The binder covered a surface of peptidoglycan-associated lipoprotein formed mainly by two loops and the adjoining face of a helix. This surface mixed polar and charged side chains with a leucine, a tyrosine and accessible backbone.

Target sequence: MKVLKSTIAAFALLFFTACCSHHKTPGETVETADATSVQELEGKIGDRVFFALNESTLSTEAKNTLARQSEFMKSHPDLKFVIEGHCDERGTREYNLALGERRANSAMNYLISIGADPSKMTPISYGKERPAVVGHDEESWKQNRRAVTVIK

Starting minibinder, 72 residues: SKEELKKRIKRLERRKKIVNDIMEILMDLYEESKDDDDEEIEEIFKEMFDALSKILTGIESELEEVEDKYDQ

The predicted pose of the binder on its target:
Amino acid sequence: MKVLKSTIAAFALLFFTACCSHHKTPGETVETADATSVQELEGKIGDRVFFALNESTLSTEAKNTLARQSEFMKSHPDLKFVIEGHCDERGTREYNLALGERRANSAMNYLISIGADPSKMTPISYGKERPAVVGHDEESWKQNRRAVTVIK
Amino acid sequence: SKEELKKRIKRLERRKKIVNDIMEILMDLYEESKDDDDEEIEEIFKEMFDALSKILTGIESELEEVEDKYDQ
């Protein structure tokens, strides 16, 4: 049985003085499958979808992004994901915690409806506690109203 | 009929806009009140956000149902 340390690519590079018999190639500069998967999700596919104020409904653009994520999930059956829900700063912490939960569930439920494996996803809400952009204007707020798919 | 569904969609969208406008005003008022450090005011806002959020999500759910029928 393999034990995957999927998030330690850079750390593994620092401690790679012994030959590793797993799926590593010669050369310490070769990224692990986990690092390549993160780059694909974040760079090619898109790891996040956005919402209007107070909404958890998915736009057409959001659905297109989630469709690409679903194909990525299917092509990586060993990966597990967290679907994070986030809000902008406005309103109470409790309101935004609940709204973030609805956003995470909305994204996850859509992924399930188009074939993603529910056992591979866990929804969570950060409410307004983890802004992507710190600011007090619509340009900042629109970046914070999001659901983000993260590789576990 | 499609005409009846279209009229209902327009009405629901108007209601949604009104509720959102109210919530945005509420957010502004909440921001102004935070420095008062008043537990009763905090609870009032929490209750108002909860109530309006339930109304909004109900409207959104009904919109999805009606729009799905319209496209059939």
């Amino acid at each position: 049985m393999k034990v995957l340390k999927s998030t330690i690519a850079a750390f593994a590079l620092l401690f790679f003085t012994a030959c590793c018999s797993h799926h590593k190639t010669p050369g310490e500069t070769v990224e692990t499958a986990d690092a390549t998967s993160v780059q694909e999700l974040e760079g090619k596919i898109g790891d996040r979808v956005f919402f209007a104020l107070n909404e958890s409904t998915l736009s057409t653009e959001a659905k297109n992004t989630l469709a690409r994520q679903s194909e990525f999930m299917k092509s990586h059956p060993d990966l597990k994901f967290v679907i994070e829900g986030h809000c902008d700063e406005r309103g109470t912490r409790e309101y935004n915690l609940a709204l973030g939960e609805r956003r995470a569930n909305s994204a996850m439920n859509y992924l399930i409806s188009i074939g993603a494996d529910p056992s591979k996803m866990t929804p969570i809400s950060y409410g307004k506690e983890r802004p992507a952009v710190v600011g007090h204007d619509e340009e900042s707020w629109k970046q914070n109203r999001r659901a983000v798919t993260v590789i576990k | 009929s499609k005409e009846e569904l279209k009229k209902r969609i327009k009405r629901l969208e108007r209601r949604k806009k009104i509720v959102n406008d109210i919530m945005e005003i509420l957010m502004d008022l909440y921001e102004e009140s935070k420095d008062d450090d008043d537990e009763e005011i905090e609870e009032i806002f929490k209750e108002m956000f909860d109530a309006l959020s339930k109304i909004l999500t109900g409207i959104e759910s009904e919109l999805e149902e009606v729009e799905d029928k319209y496209d059939q």

All structures were predicted, and every effect on binding reflects a model's assessment of the interface rather than a measurement.

Two binder helices formed the starting interface. Helix 1, from K16 to Y30, ran across target loop residues L53 to E55 and R90 to T92. Helix 2, from K46 to E60, met both loops as well as E94, Y95 and R102 of the target helix. Each mutant was made from the current lead, initially the starting design, and compared with it. All mutations were in the binder.

The first mutant, Y30→L/S53→L, was computed to be strongly unfavorable. Binder Y30 had rested against target G91 and T92, while S53 had touched target Y95 and hydrogen-bonded to R102. Leucine cannot form that side-chain bond, but the mutant could not be placed reliably on the target, and neither mutation could be blamed alone.

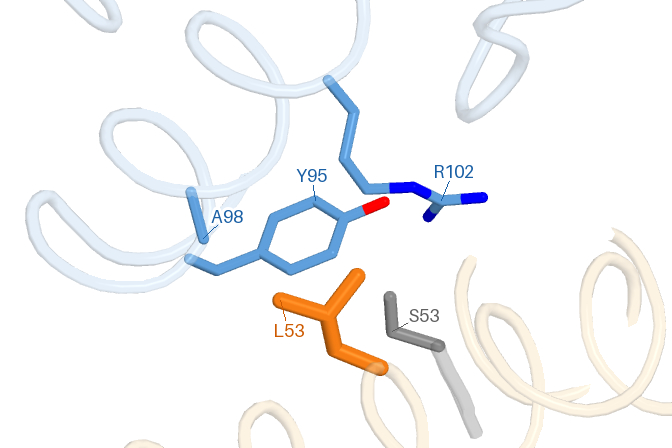
S53→L is shown near target Y95, A98 and R102, with the old side chain gray, the new one orange and target residues blue. Dashes in these pictures mark polar contacts in a single prediction; the discussion ignores those that don't recur across predictions.

E64→D, in helix 2, left the score essentially unchanged. Neither acid made a persistent contact with the target, which probably explains why shortening the side chain mattered little. The starting design was retained.

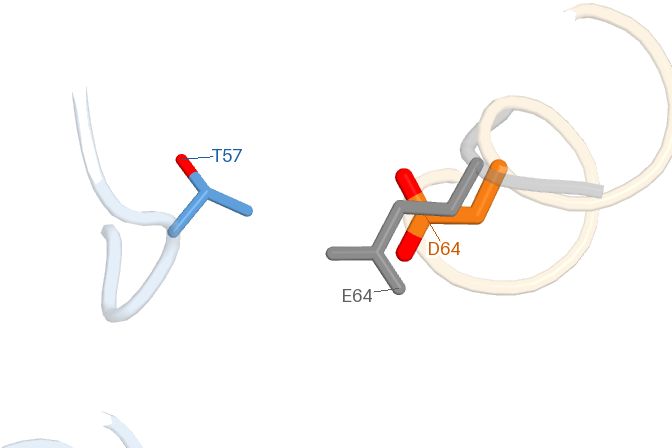
E64→D is shown with target T57.

The double mutant L56→M/T57→G was superior by the score and became the current lead. In helix 2, binder L56 had lain against target N54 and binder T57 against target R102, whereas their replacements only grazed this surface. Helix 1 gained hydrogen bonds from K16 to target T57 and from N20 to the backbone of target L53, and M27 now met target N54, although binder E24 lost its salt bridge to target R90. Reduced crowding along helix 2 may have let helix 1 settle more closely, but the two mutations were not tested separately.

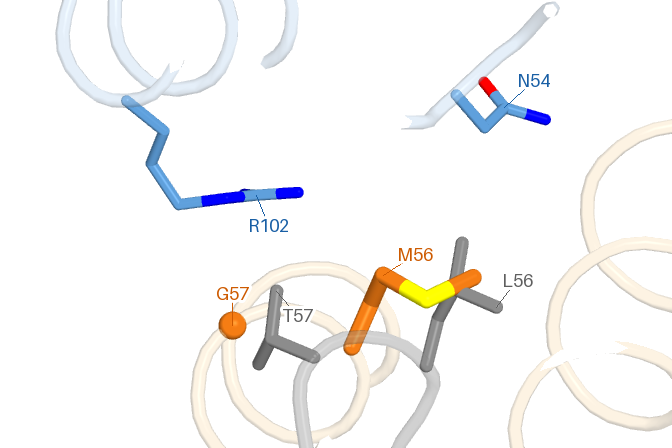
L56→M/T57→G is shown with target N54 and R102.

M27→T was far inferior by the score. From helix 1, the methionine had reached target L53, N54, R90 and Y95. Threonine hydrogen-bonded to N54 and still touched R90, but gave up the other two, and binder N20 lost its own bond to target N54. A short polar group apparently could not replace a flexible nonpolar chain spanning both loops.

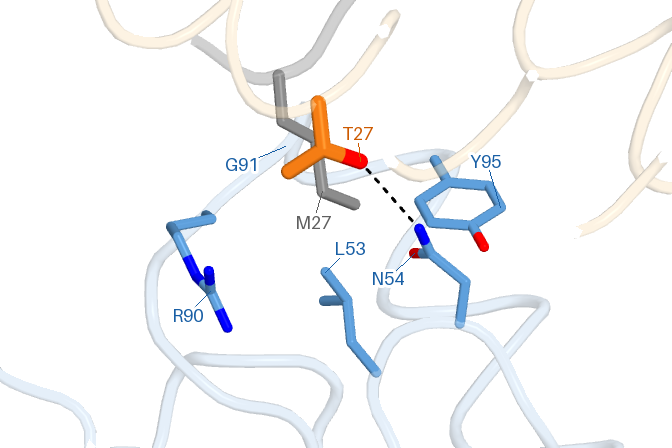
M27→T is shown among target L53, N54, R90, G91 and Y95.

Combining M23→N/E60→K was computed to be highly unfavorable. In the current lead, binder M23 contacted target N54 and Y95. Binder E60, despite lying near the like-charged target E55, hydrogen-bonded to the side chains and backbone of target S56 and T57 and formed a salt bridge with R102. Lysine would be expected to disrupt this network, and asparagine to offer less nonpolar surface, but no dependable binding mode emerged and their effects could not be separated.

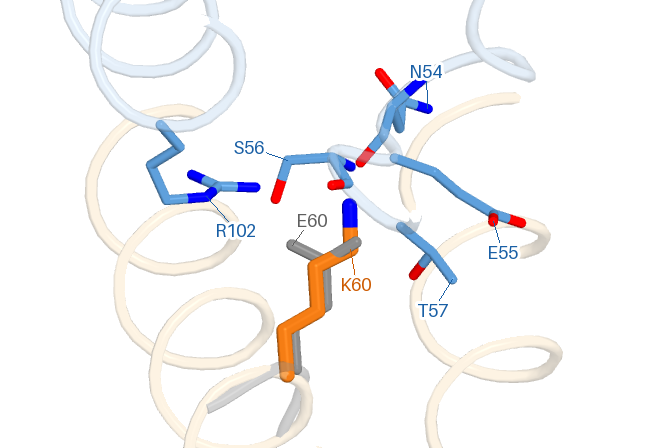
E60→K is overlaid on the earlier design's pose, beside target E55, S56, T57 and R102.

For E31→Q/E60→Y, the score was also far inferior, and the binder's position became uncertain. Binder E31, in helix 1, had hydrogen-bonded to the backbone of target G91. Glutamine could in principle keep such a bond, whereas a bulky, neutral tyrosine seems a poor substitute for the carboxylate at position 60, although this pair did not isolate the cause.

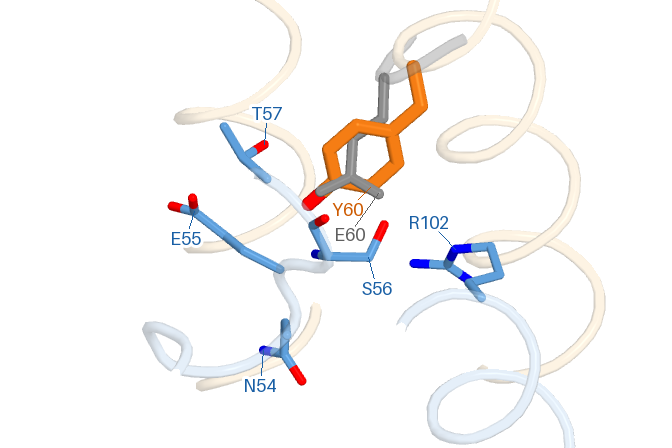
E60→Y is overlaid on the earlier design's pose, near target E55, S56, T57 and R102.

N20→Y/M27→F was computed to be very unfavorable. Binder N20 had hydrogen-bonded to target N54 and the L53 backbone, and binder M27 had fitted between the loops. Rigid aromatic rings may have been too bulky at one or both sites, but the predicted complex was too uncertain to show this.

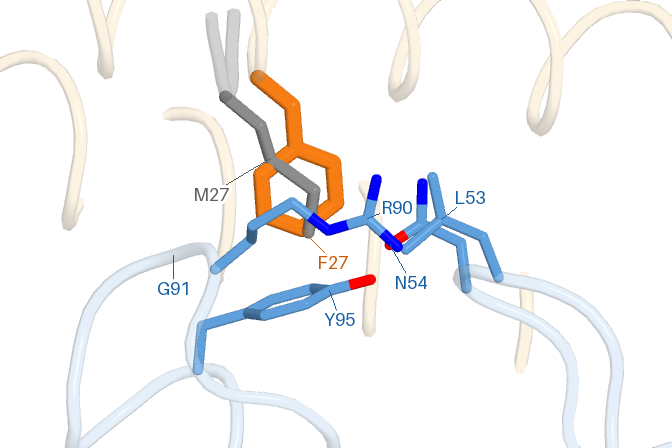
M27→F is shown with target L53, N54, R90, G91 and Y95.

The single mutation K16→V gave a design far inferior by the score, with no well-defined placement. The lysine had formed a salt bridge with target E55 and a hydrogen bond with target T57. Valine has neither the reach nor the charge for these, suggesting that they anchored this end of helix 1.

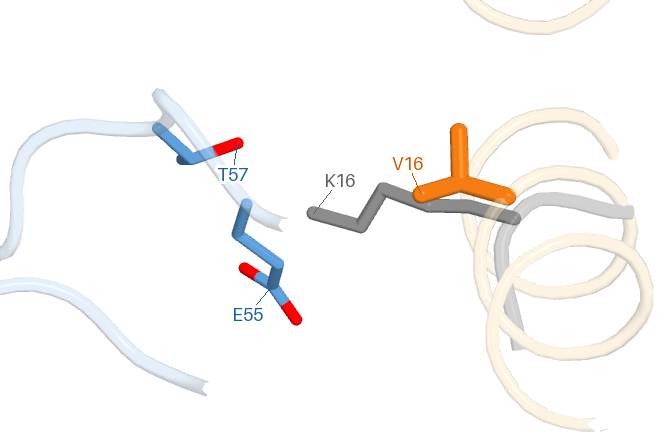
K16→V is overlaid on the earlier design's pose, with target E55 and T57.

F49→Y, in helix 2, was computed to be strongly unfavorable. Both rings lay against target G91, T92 and Y95, and the only contact lost was a hydrogen bond from binder E60 to the backbone of target T57. The contacts did not readily explain so large an effect, though burying an unpaired hydroxyl is one possibility.

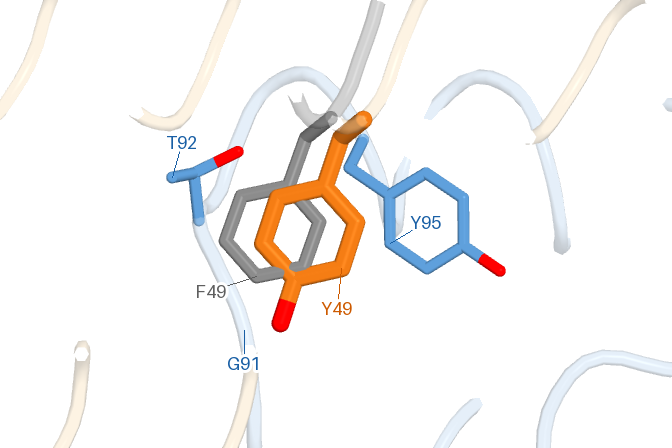
F49→Y is shown against target G91, T92 and Y95.

Reversing a charge with E31→R was unfavorable in the computation. Arginine made no lasting target contact in place of the glutamate's bond to the target G91 backbone. Binder E24 regained its salt bridge with target R90, but binder M27 lost touch with target N54, so a small shift of helix 1 may have contributed.

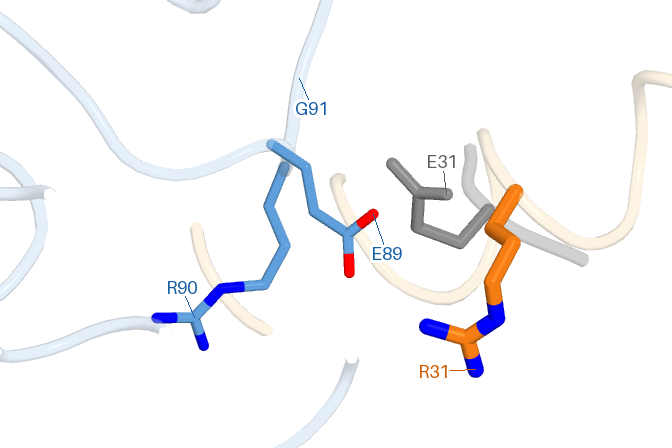
E31→R is shown near target E89, R90 and G91.

By the score, E42→R/S53→E was far inferior to the current lead. Binder E42 had only brushed target T92, and arginine there found no stable partner. At binder position 53, glutamate contacted target Y95 and A98 and replaced serine's hydrogen bond to R102 with a salt bridge. These apparent gains did not explain the outcome, which might reflect the cost of confining a larger, charged group, the charge reversal at position 42, or both.

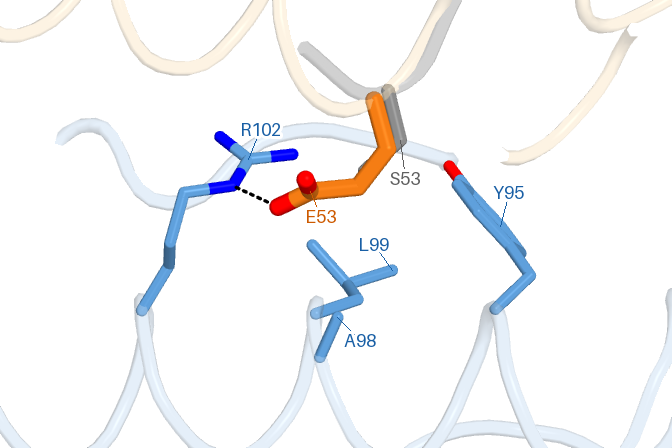
S53→E is shown with target Y95, A98, L99 and R102.

E60→I was computed to be highly unfavorable and yielded no trustworthy arrangement of the complex. A nonpolar side chain can neither accept hydrogen bonds from target S56 and T57 nor pair with R102. Removing the like charge near target E55 evidently did not compensate.

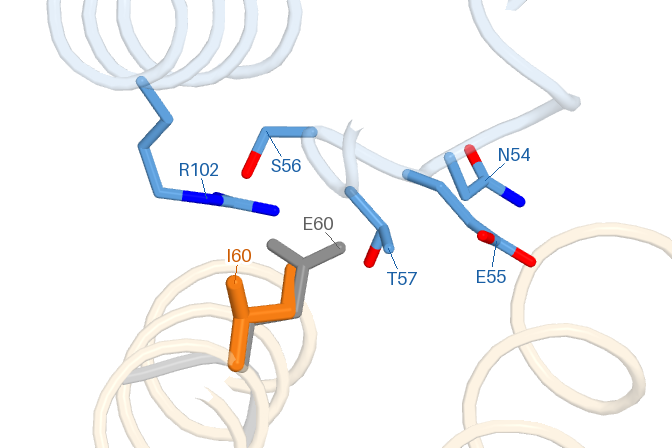
E60→I is overlaid on the earlier design's pose, among target E55, S56, T57 and R102.

The E31→H mutant was inferior by the score. Like arginine, histidine lost the bond to target G91 and formed no consistent contact of its own. Binder K16 also lost its hydrogen bond to target T57, and binder E60 its bond to that residue's backbone, suggesting that the disturbance extended across the interface.

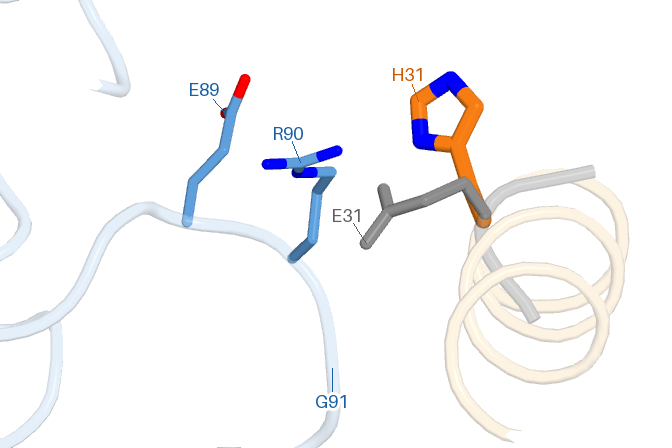
E31→H is shown beside target E89, R90 and G91.

Shortening the acid with E60→D was computed to be strongly unfavorable. Of the glutamate's network, aspartate kept only a hydrogen bond to target S56. Charge alone thus appeared insufficient, and the extra methylene was probably needed to reach target T57 and R102.

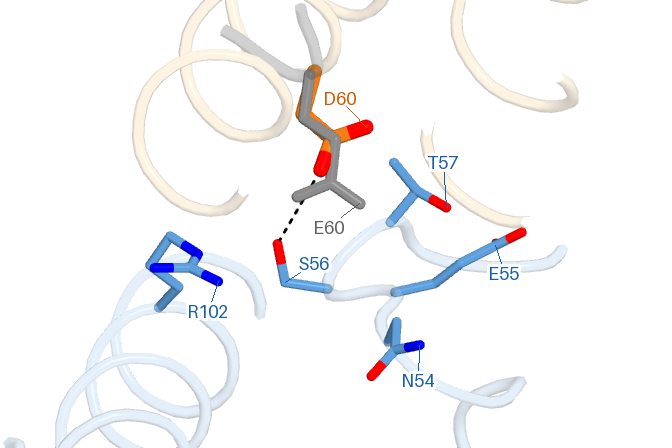
E60→D is shown with target E55, S56, T57 and R102.

M23→I was far superior by the score and was carried forward in the current lead. Methionine had contacted target N54 and Y95, whereas isoleucine contacted only N54. Binder E31 also lost its bond to target G91, so that bond was evidently dispensable. The contacts did not account for the improvement, although a compact, less flexible nonpolar side chain may fit against target N54 at a lower entropic cost.

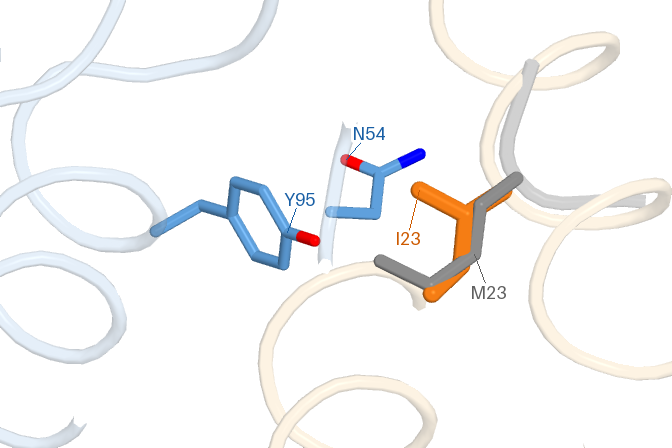
M23→I is shown with target N54 and Y95.

On this background, F49→L was computed to be unfavorable. Phenylalanine had covered target G91, T92 and Y95, but leucine only skimmed the latter two. Binder I23 gained contact with target Y95 and binder K46 shifted its packing from target E94 to T92, while binder M27 and Y30 lost target L53 and G91, respectively. The smaller side chain seemed unable to fill the ring's place.

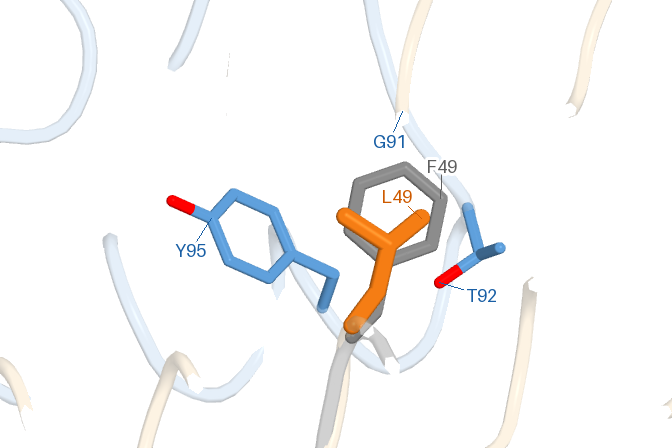
F49→L is shown against target G91, T92 and Y95.

L26→V/F49→L was likewise inferior by the score. Binder position 26, in helix 1, had no regular target contact with either side chain, and L49 again made only glancing contact with target T92 and Y95. Binder I23 gained target Y95, but M27 lost target L53 and N54, and Y30 lost target G91. The valine therefore offered no evident rescue.

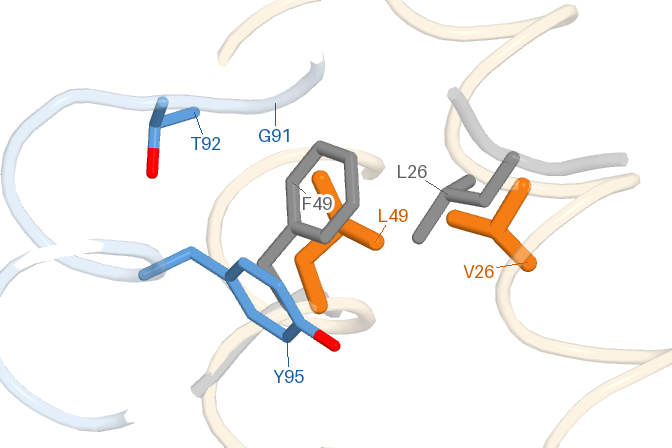
L26→V/F49→L is shown with target G91, T92 and Y95.

The best design overall carried M23→I/L56→M/T57→G. It was far superior to the starting design by the score, and its interface was predicted with confidence.

Final sequence: SKEELKKRIKRLERRKKIVNDIIEILMDLYEESKDDDDEEIEEIFKEMFDALSKIMGGIESELEEVEDKYDQ

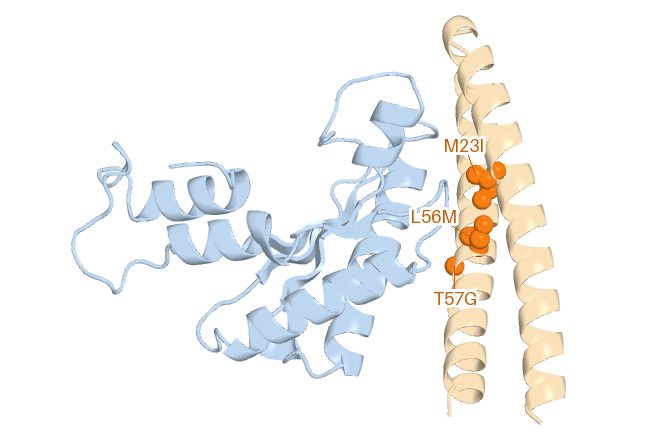
The final complex is shown with the target pale blue, the binder pale orange and the side chains that differ from the start as orange spheres.

Taken together, the predictions favored precise polar anchors beside a nonpolar center. The anchors were a full-length glutamate at binder position 60, engaging target S56, T57 and R102, and a lysine at position 16, paired with target E55. In the center, the preferred residues were isoleucine at 23 against target N54, methionine at 27 spanning the loops, and phenylalanine at 49 over target G91, T92 and Y95. Methionine at 56 and glycine at 57 were favored as a pair, and glutamate at 31 over arginine or histidine. Binder N20, Y30 and S53 also supported the modelled interface, but were changed only in double mutants, and the salt bridge from binder K46 to target E94 went untested. The predictions argued against shortening or neutralizing the acid at 60, replacing the lysine at 16 with a short nonpolar residue, placing a small polar residue at 27, and either hydroxylating or removing the ring at 49.